# A minibinder for the arginine-lined sheet of a UPF0235 protein

An arginine stands on an exposed strand of UPF0235 protein CMH81_03230, from Nitrospirales, offering both a charged tip for pairing and a hydrocarbon stem for packing. Around it lie aliphatic side chains and further arginines.

Target sequence: MGRPLVATSQNSTIVTVRVLPRSSHDKICGVVDGIIRLRVSAPPVDGKANARCITLLSKELGIPVSAVQIMRGERSRVKLLRIQGMSEHEIFTKLE

Starting binder, 64 residues: SKAEHLRELREKGEALLAKAKESDDEEQNLIELADIMIEADGVEDPALKALLIRIKKAIREMAQ

Predicted complex (target, then binder):
Amino acid sequence: MGRPLVATSQNSTIVTVRVLPRSSHDKICGVVDGIIRLRVSAPPVDGKANARCITLLSKELGIPVSAVQIMRGERSRVKLLRIQGMSEHEIFTKLE
Amino acid sequence: SKAEHLRELREKGEALLAKAKESDDEEQNLIELADIMIEADGVEDPALKALLIRIKKAIREMAQ
Repeated sequence: MGRPLVATSQNSTIVTVRVLPRSSHDKICGVVDGIIRLRVSAPPVDGKANARCITLLSKELGIPVSAVQIMRGERSRVKLLRIQGMSEHEIFTKLE
Repeated sequence: SKAEHLRELREKGEALLAKAKESDDEEQNLIELADIMIEADGVEDPALKALLIRIKKAIREMAQ
């Protein structure tokens, strides 16, 4: 049990998302200064925008929606998310 | 006052940046720095904008 690699670490990555002004189409706009920029077809500060951000990232990264969790900024254009099962490098490479 | 609030927010952000350099709790550091970004969203203050650039850079470095 507990073979140390010092501890079995969870492969979970924290990322920052900036929700840009609303558009008619959900899309990833790239990564700038380590921040994921995206647009969703809901007001950025709306709870519906949160669900759309989660769905969009799930689709673009190829992971289940349950692997994407908003930790902070539910009512903000700036959101802090936890992504399970991917490293930062993998995430940013796919969203470039 | 608005000026006092902005100064307090800026001072808090500076303190959190300094704390992040010394603390090994990266997740907590990210959360605290992100809270400054969330609170400052949309604020037009040059000193705060300069601080936010440094916060974004710190978050990126910690997230690697």

That arginine is target R72. In the starting design, binder helix 2 lies across it and target I14, M71, V78 and L80. The following loop meets target R18 and R77, while helix 3 reaches target D33, G34 and I35.

All structures and binding effects here are computed, so they are plausible estimates rather than measurements. Each variant mutates the reference, meaning the best binder so far.

## Helix 3 and the loop before it

The first variant combines P46K and K56N. Binder P46 has no steady partner, and K56 rests against target I35. The pair is predicted to improve binding greatly and becomes the reference. N56 retains the contact with target I35 and adds hydrogen bonds to target T16 and the backbone of D33 and G34. A short amide that both donates and accepts hydrogen bonds plausibly suits this spot, although a contribution from K46, which makes no lasting contact, cannot be excluded.

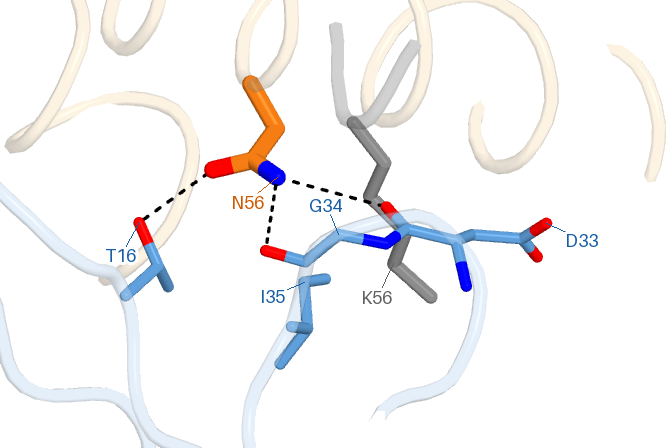
K56N beside target T16, D33, G34 and I35, with the old side chain gray, the new one orange and target residues blue. Here and below, any dashes link polar atoms that lie close in one sampled model; the text goes by what most predictions agree on, which may be fewer bonds.

D41F and R60H change two charged residues. Binder D41 forms salt bridges with target R18 and R77, while R60 pairs with target E88 and leans on G34. This variant is predicted to impair binding severely and is dropped. No reliable bound arrangement emerges, perhaps because neither replacement can sustain the charge pairing.

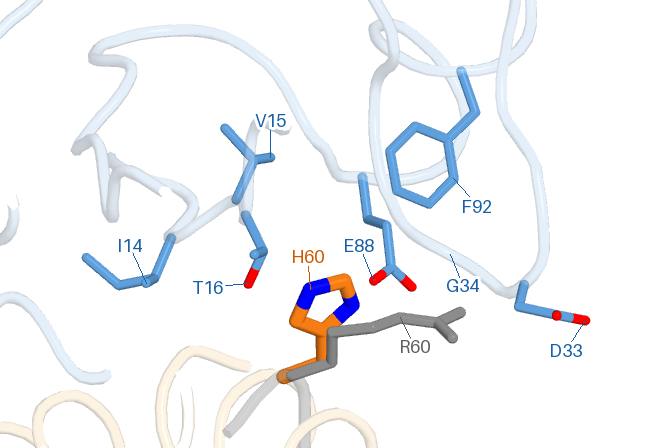
R60H near target D33, G34, E88 and F92.

## Along helix 2 and its neighbors

Next come D25N and E27F, at binder positions that have no steady target contact in the reference. Predicted binding is essentially unchanged, and the reference stays. F27 reaches target M71, but binder N56 and R60 lose their packing against target I35 and G34, respectively. Gain and loss may cancel.

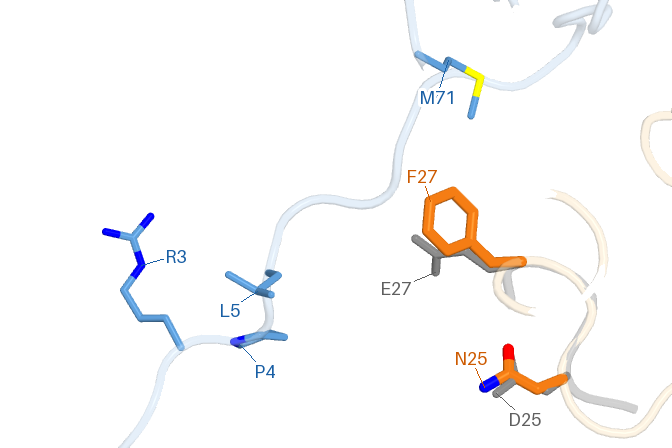
E27F and D25N with target R3, P4, L5 and M71.

A broader variant carries A34V, I38D, D41S and N56V. Binder A34 touches target L80, and I38 covers target R72, G73 and V78; D41 and N56 hold their salt bridges and hydrogen bonds. The set is predicted to impair binding and is not kept. The binder shifts, with V34 against target V78 and L80 and D38 hydrogen-bonded to target S76, while S41 and V56 only graze the surface. The new contacts apparently do not repay those lost.

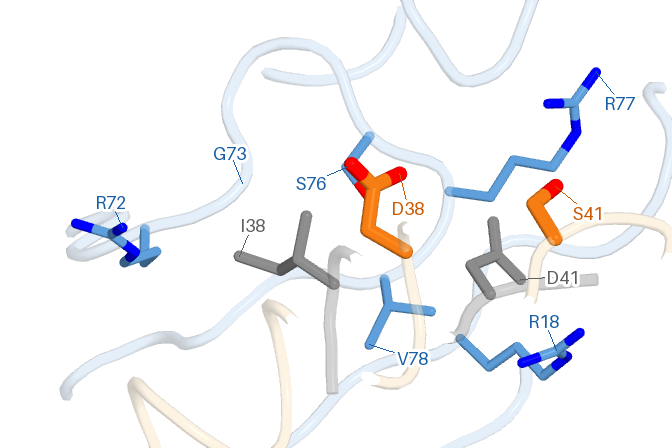
I38D and D41S among target R18, R72, G73, S76, R77 and V78.

E26Y alters a binder residue with no stable partner, and the accompanying I53V shortens one that touches target D33. Binding is predicted to stay about the same, so neither is retained. Y26 finds no partner either, and V53 merely brushes target D33, suggesting that close packing there matters little.

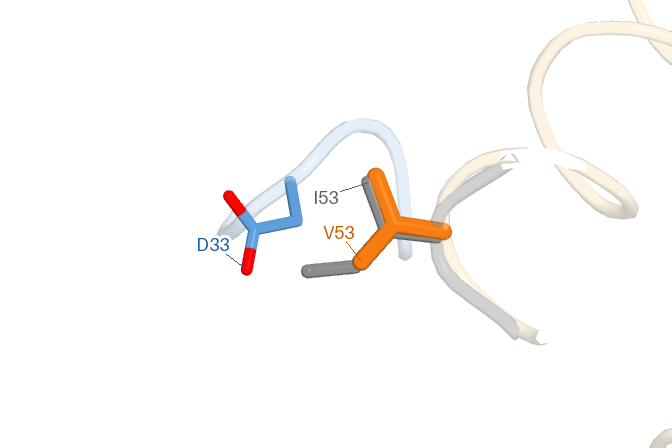
I53V beside target D33.

E27K reverses the charge of an unengaged binder residue, while D35I replaces the aspartate paired with target R72. Together they are predicted to impair binding sharply and are discarded. The binder can no longer be placed with confidence. Losing the salt bridge and bringing positive charge toward an arginine-rich face could both contribute.

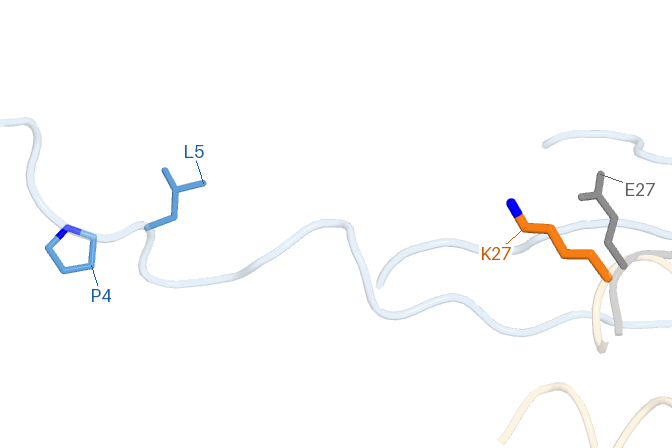
E27K near target P4 and L5.

The same binder positions, unengaged E27 and salt-bridged D35, then receive E27H and D35W. These too are predicted to impair binding greatly, leaving the reference in place. Again no dependable complex appears. Both variants remove the carboxylate facing target R72, a likely cause, though position 35 never changes alone.

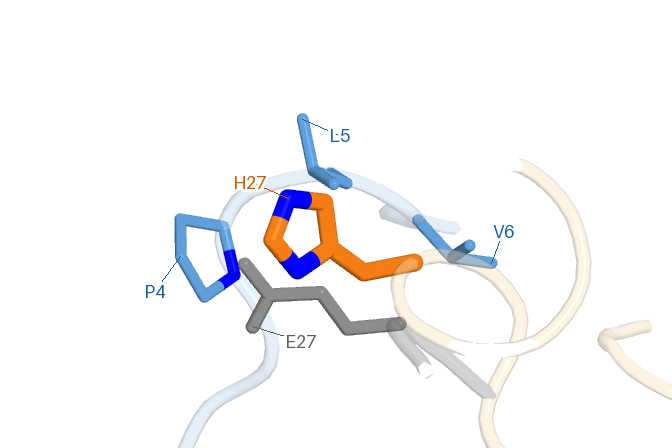
E27H laid onto the reference pose, near target P4, L5 and V6.

Another variant joins A34I, M37V, R60Y and M62I. Binder A34 sits on target L80, M37 skims target T16, I35 and V78, R60 pairs with target E88, and M62 has no regular contact. The combination is predicted to impair binding heavily and is set aside. Its placement is uncertain; crowding at position 34 and loss of the R60 salt bridge are possible explanations.

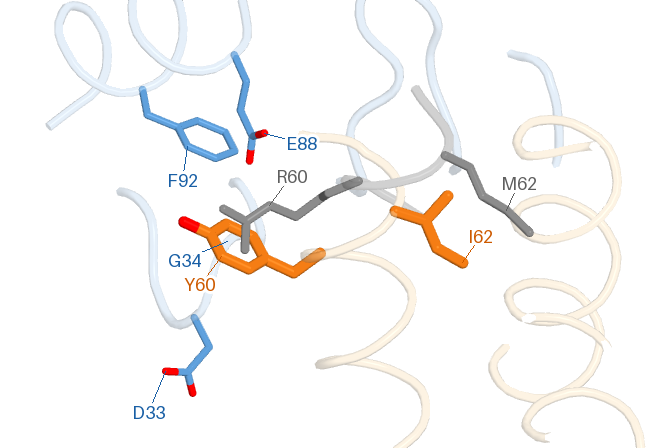
R60Y and M62I with target D33, G34, E88 and F92.

D25N returns, now with M37F. Binder D25 has no steady contact, and M37 lies just within reach of target T16, I35 and V78. The pair is predicted to impair binding greatly and is not adopted. Yet F37 packs against those same target residues, while binder N56 loses its packing on target I35. The contacts do not explain so large an effect. Since D25N appeared earlier in a neutral variant, the rigid ring is the likelier suspect.

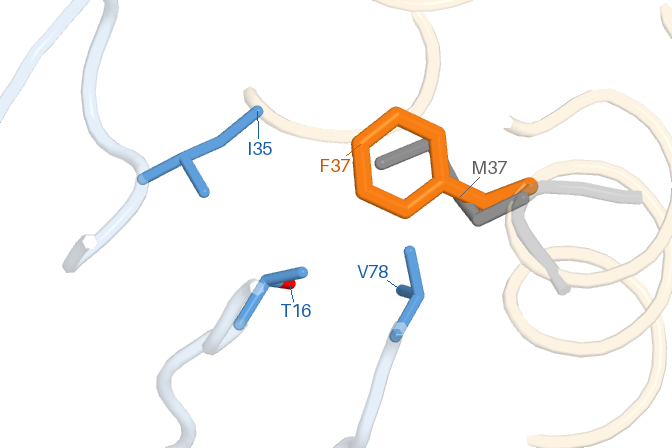
M37F against target T16, I35 and V78.

## Helix 1 and the start of helix 2

L6I and I31L each swap one isomer for another. Binder L6 makes no steady target contact, whereas I31 lies against target R72. These mutations are predicted to improve binding, and both enter the reference. L31 still touches target R72 and I6 remains unengaged, so the contacts leave the gain unexplained.

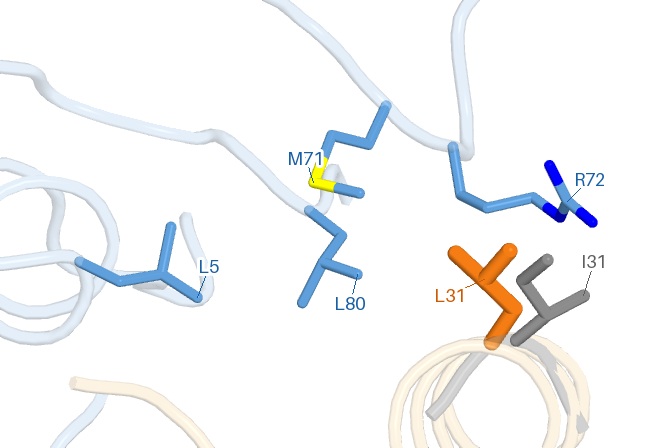
I31L with target L5, M71, R72 and L80.

E22V in helix 1 and D24P in the following loop replace binder acids that have no lasting target partner. This variant is also predicted to improve binding and becomes the reference. Neither new residue engages the target, and binder L30 loses contact with target L80. The benefit may be indirect, for instance through a stiffer loop leading into helix 2.

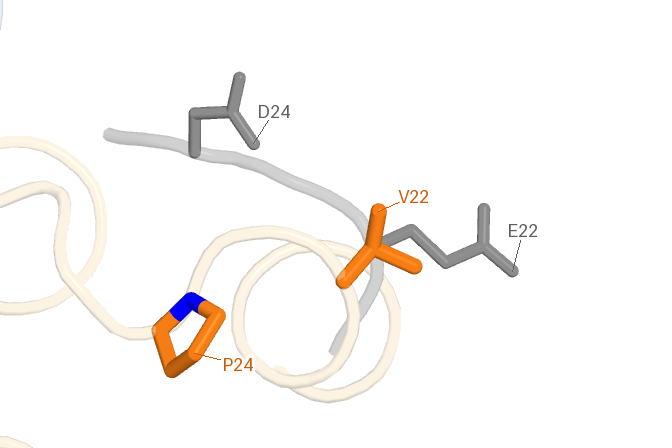
E22V and D24P, with no target residue close enough to draw.

## The polar rim and the central packing

E26D, D41K, R60K and Q64N arrive together. Binder E26 is unengaged, D41 pairs with target R18 and R77, and R60 pairs with target E88, which binder Q64 lightly touches. The mutations are predicted to impair binding severely, and none is kept. No convincing docked structure results. Repulsion between K41 and the target arginines is a reasonable, unisolated explanation.

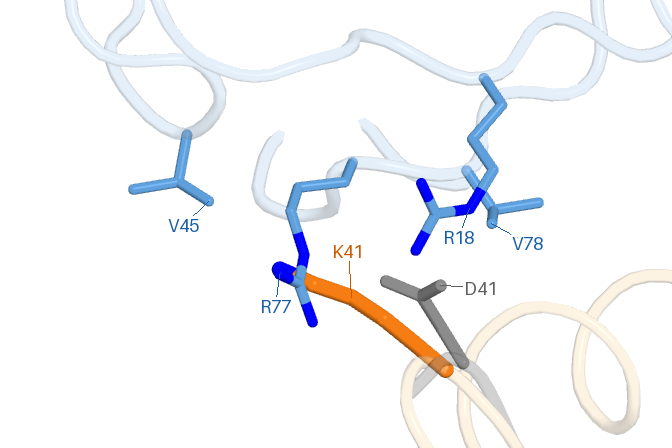
D41K laid onto the reference pose, with target R18, V45, R77 and V78.

The next variant carries E27L, L31Y, M37Q and D41E. In this reference binder E27 pairs with target R82, L31 touches target R72, M37 makes only glancing contacts, and D41 bridges target R18 and R77. The set is predicted to impair binding, so the reference stands. Y31 spreads over target M71, R72 and L80, and Q37 hydrogen-bonds to target T16, but the salt bridges from positions 27 and 41 vanish. Because E41 is still acidic, its lost pairing suggests that length matters as well as charge.

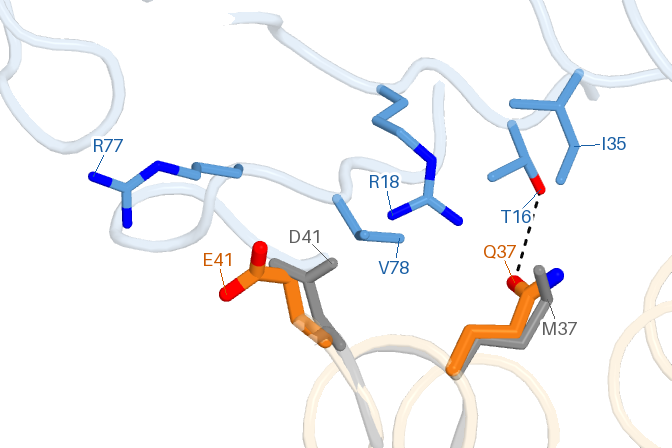
D41E and M37Q with target T16, R18, I35, R77 and V78.

E27Y, I38L, D41W and N56W span the interface. Binder E27 and D41 pair with target arginines, I38 covers target R72, G73 and V78, and N56 bonds to target T16, D33 and G34. This combination is predicted to impair binding greatly and is dropped. It has no trustworthy bound position, probably reflecting the exchange of several polar interactions for aromatic bulk.

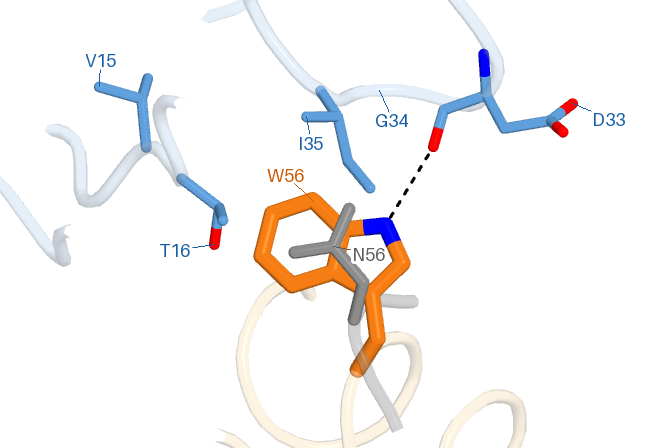
N56W near target V15, T16, D33, G34 and I35.

K12E, E26K and K49D reverse binder charges that lack steady target partners, while L30I reshapes the side chain on target I14. Together they are predicted to improve binding, and all are carried forward. I30 still rests on target I14 and the others stay unengaged. Subtler packing or a different charge distribution could be responsible; the contacts do not say.

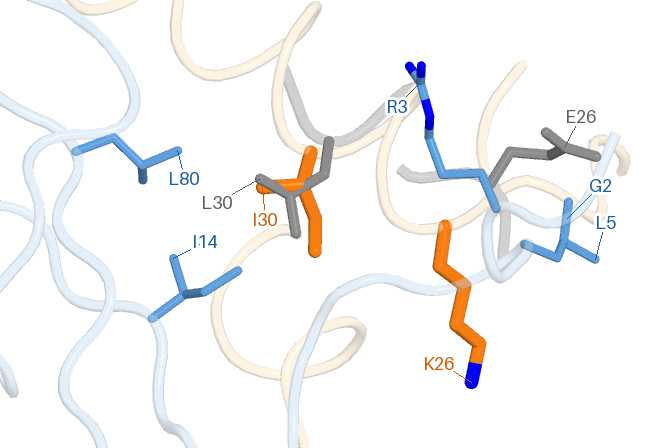
L30I and E26K with target G2, R3, L5, I14 and L80.

With L31M and R60Q, the affected binder residues are the leucine on target R72 and the arginine paired with target E88. The changes are predicted to impair binding and are left behind. M31 extends to target M71 and L80, and Q60 hydrogen-bonds to the target G34 backbone while touching E88. However, the salt bridge is gone, and binder N56 loses its bond to target D33 and its packing on I35. Those losses may outweigh the additions.

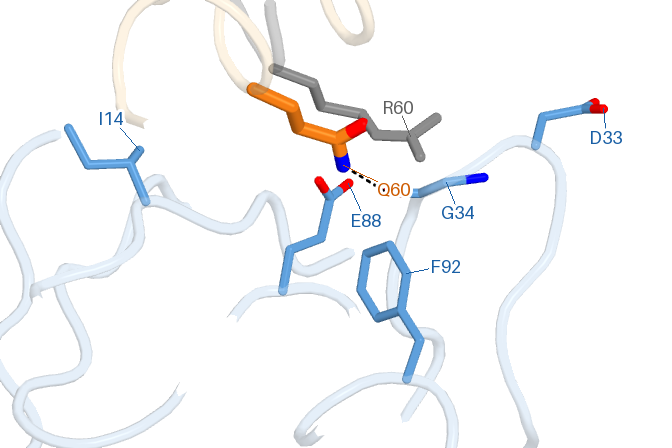
R60Q among target I14, D33, G34, E88 and F92.

D41T and N56W replace the binder aspartate facing target R18 and R77 and the asparagine bonded to target T16, D33 and G34. They are predicted to impair binding strongly, and the reference is unchanged. T41 makes a backbone hydrogen bond with target R77, binder E44 pairs with that arginine, and W56 lies on target I35. These seem poor substitutes for the pairing with target R18 and the amide's hydrogen bonds.

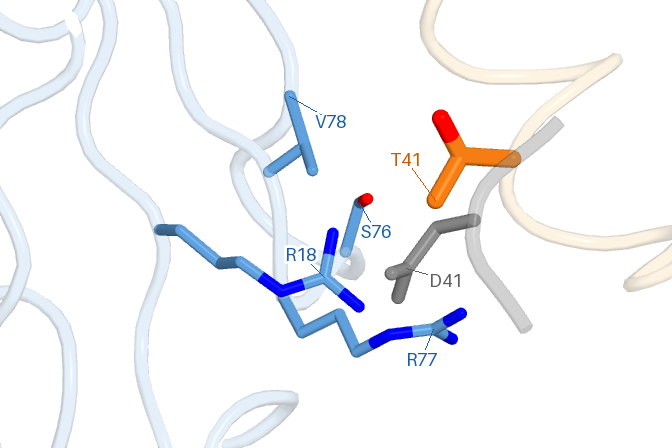
D41T beside target R18, S76, R77 and V78.

## The interface as a whole

The best design carries L6I, K12E, E22V, D24P, E26K, L30I, I31L, P46K, K49D and K56N. Together these are predicted to improve binding greatly over the start, with a confidently modelled interface.

Final sequence: SKAEHIRELREEGEALLAKAKVSPDKEQNILELADIMIEADGVEDKALDALLIRINKAIREMAQ

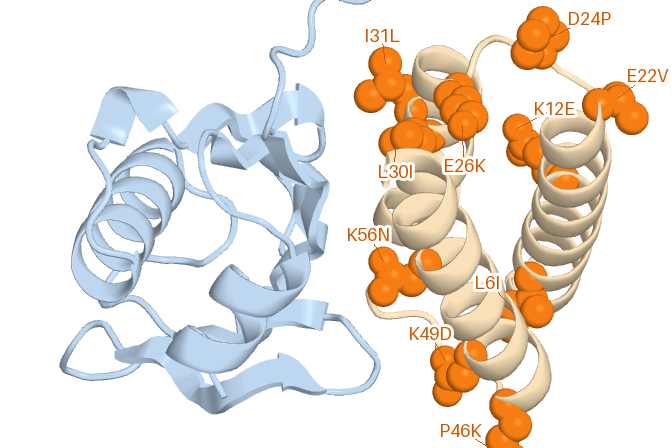
The final complex, with the target pale blue, the binder pale orange and side chains that differ from the start as orange spheres.

The predictions favor a modestly sized aliphatic face on binder helix 2: I30 on target I14, L31 on target R72, A34 on target L80, and I38 over target R72, G73 and V78. Around it they favor closely matched polar groups: aspartate at binder position 35 for target R72, aspartate at 41 for target R18 and R77, asparagine at 56 for target T16 and the D33 and G34 backbone, and arginine at 60 for target E88.

Because mutations come in groups, these individual preferences are inferences. Still, every variant that replaces binder D35, D41, N56 or R60 is predicted to impair binding. The predictions argue against trading those residues for extra packing, placing positive charge opposite the target's arginines, or fitting an aromatic ring at binder position 37.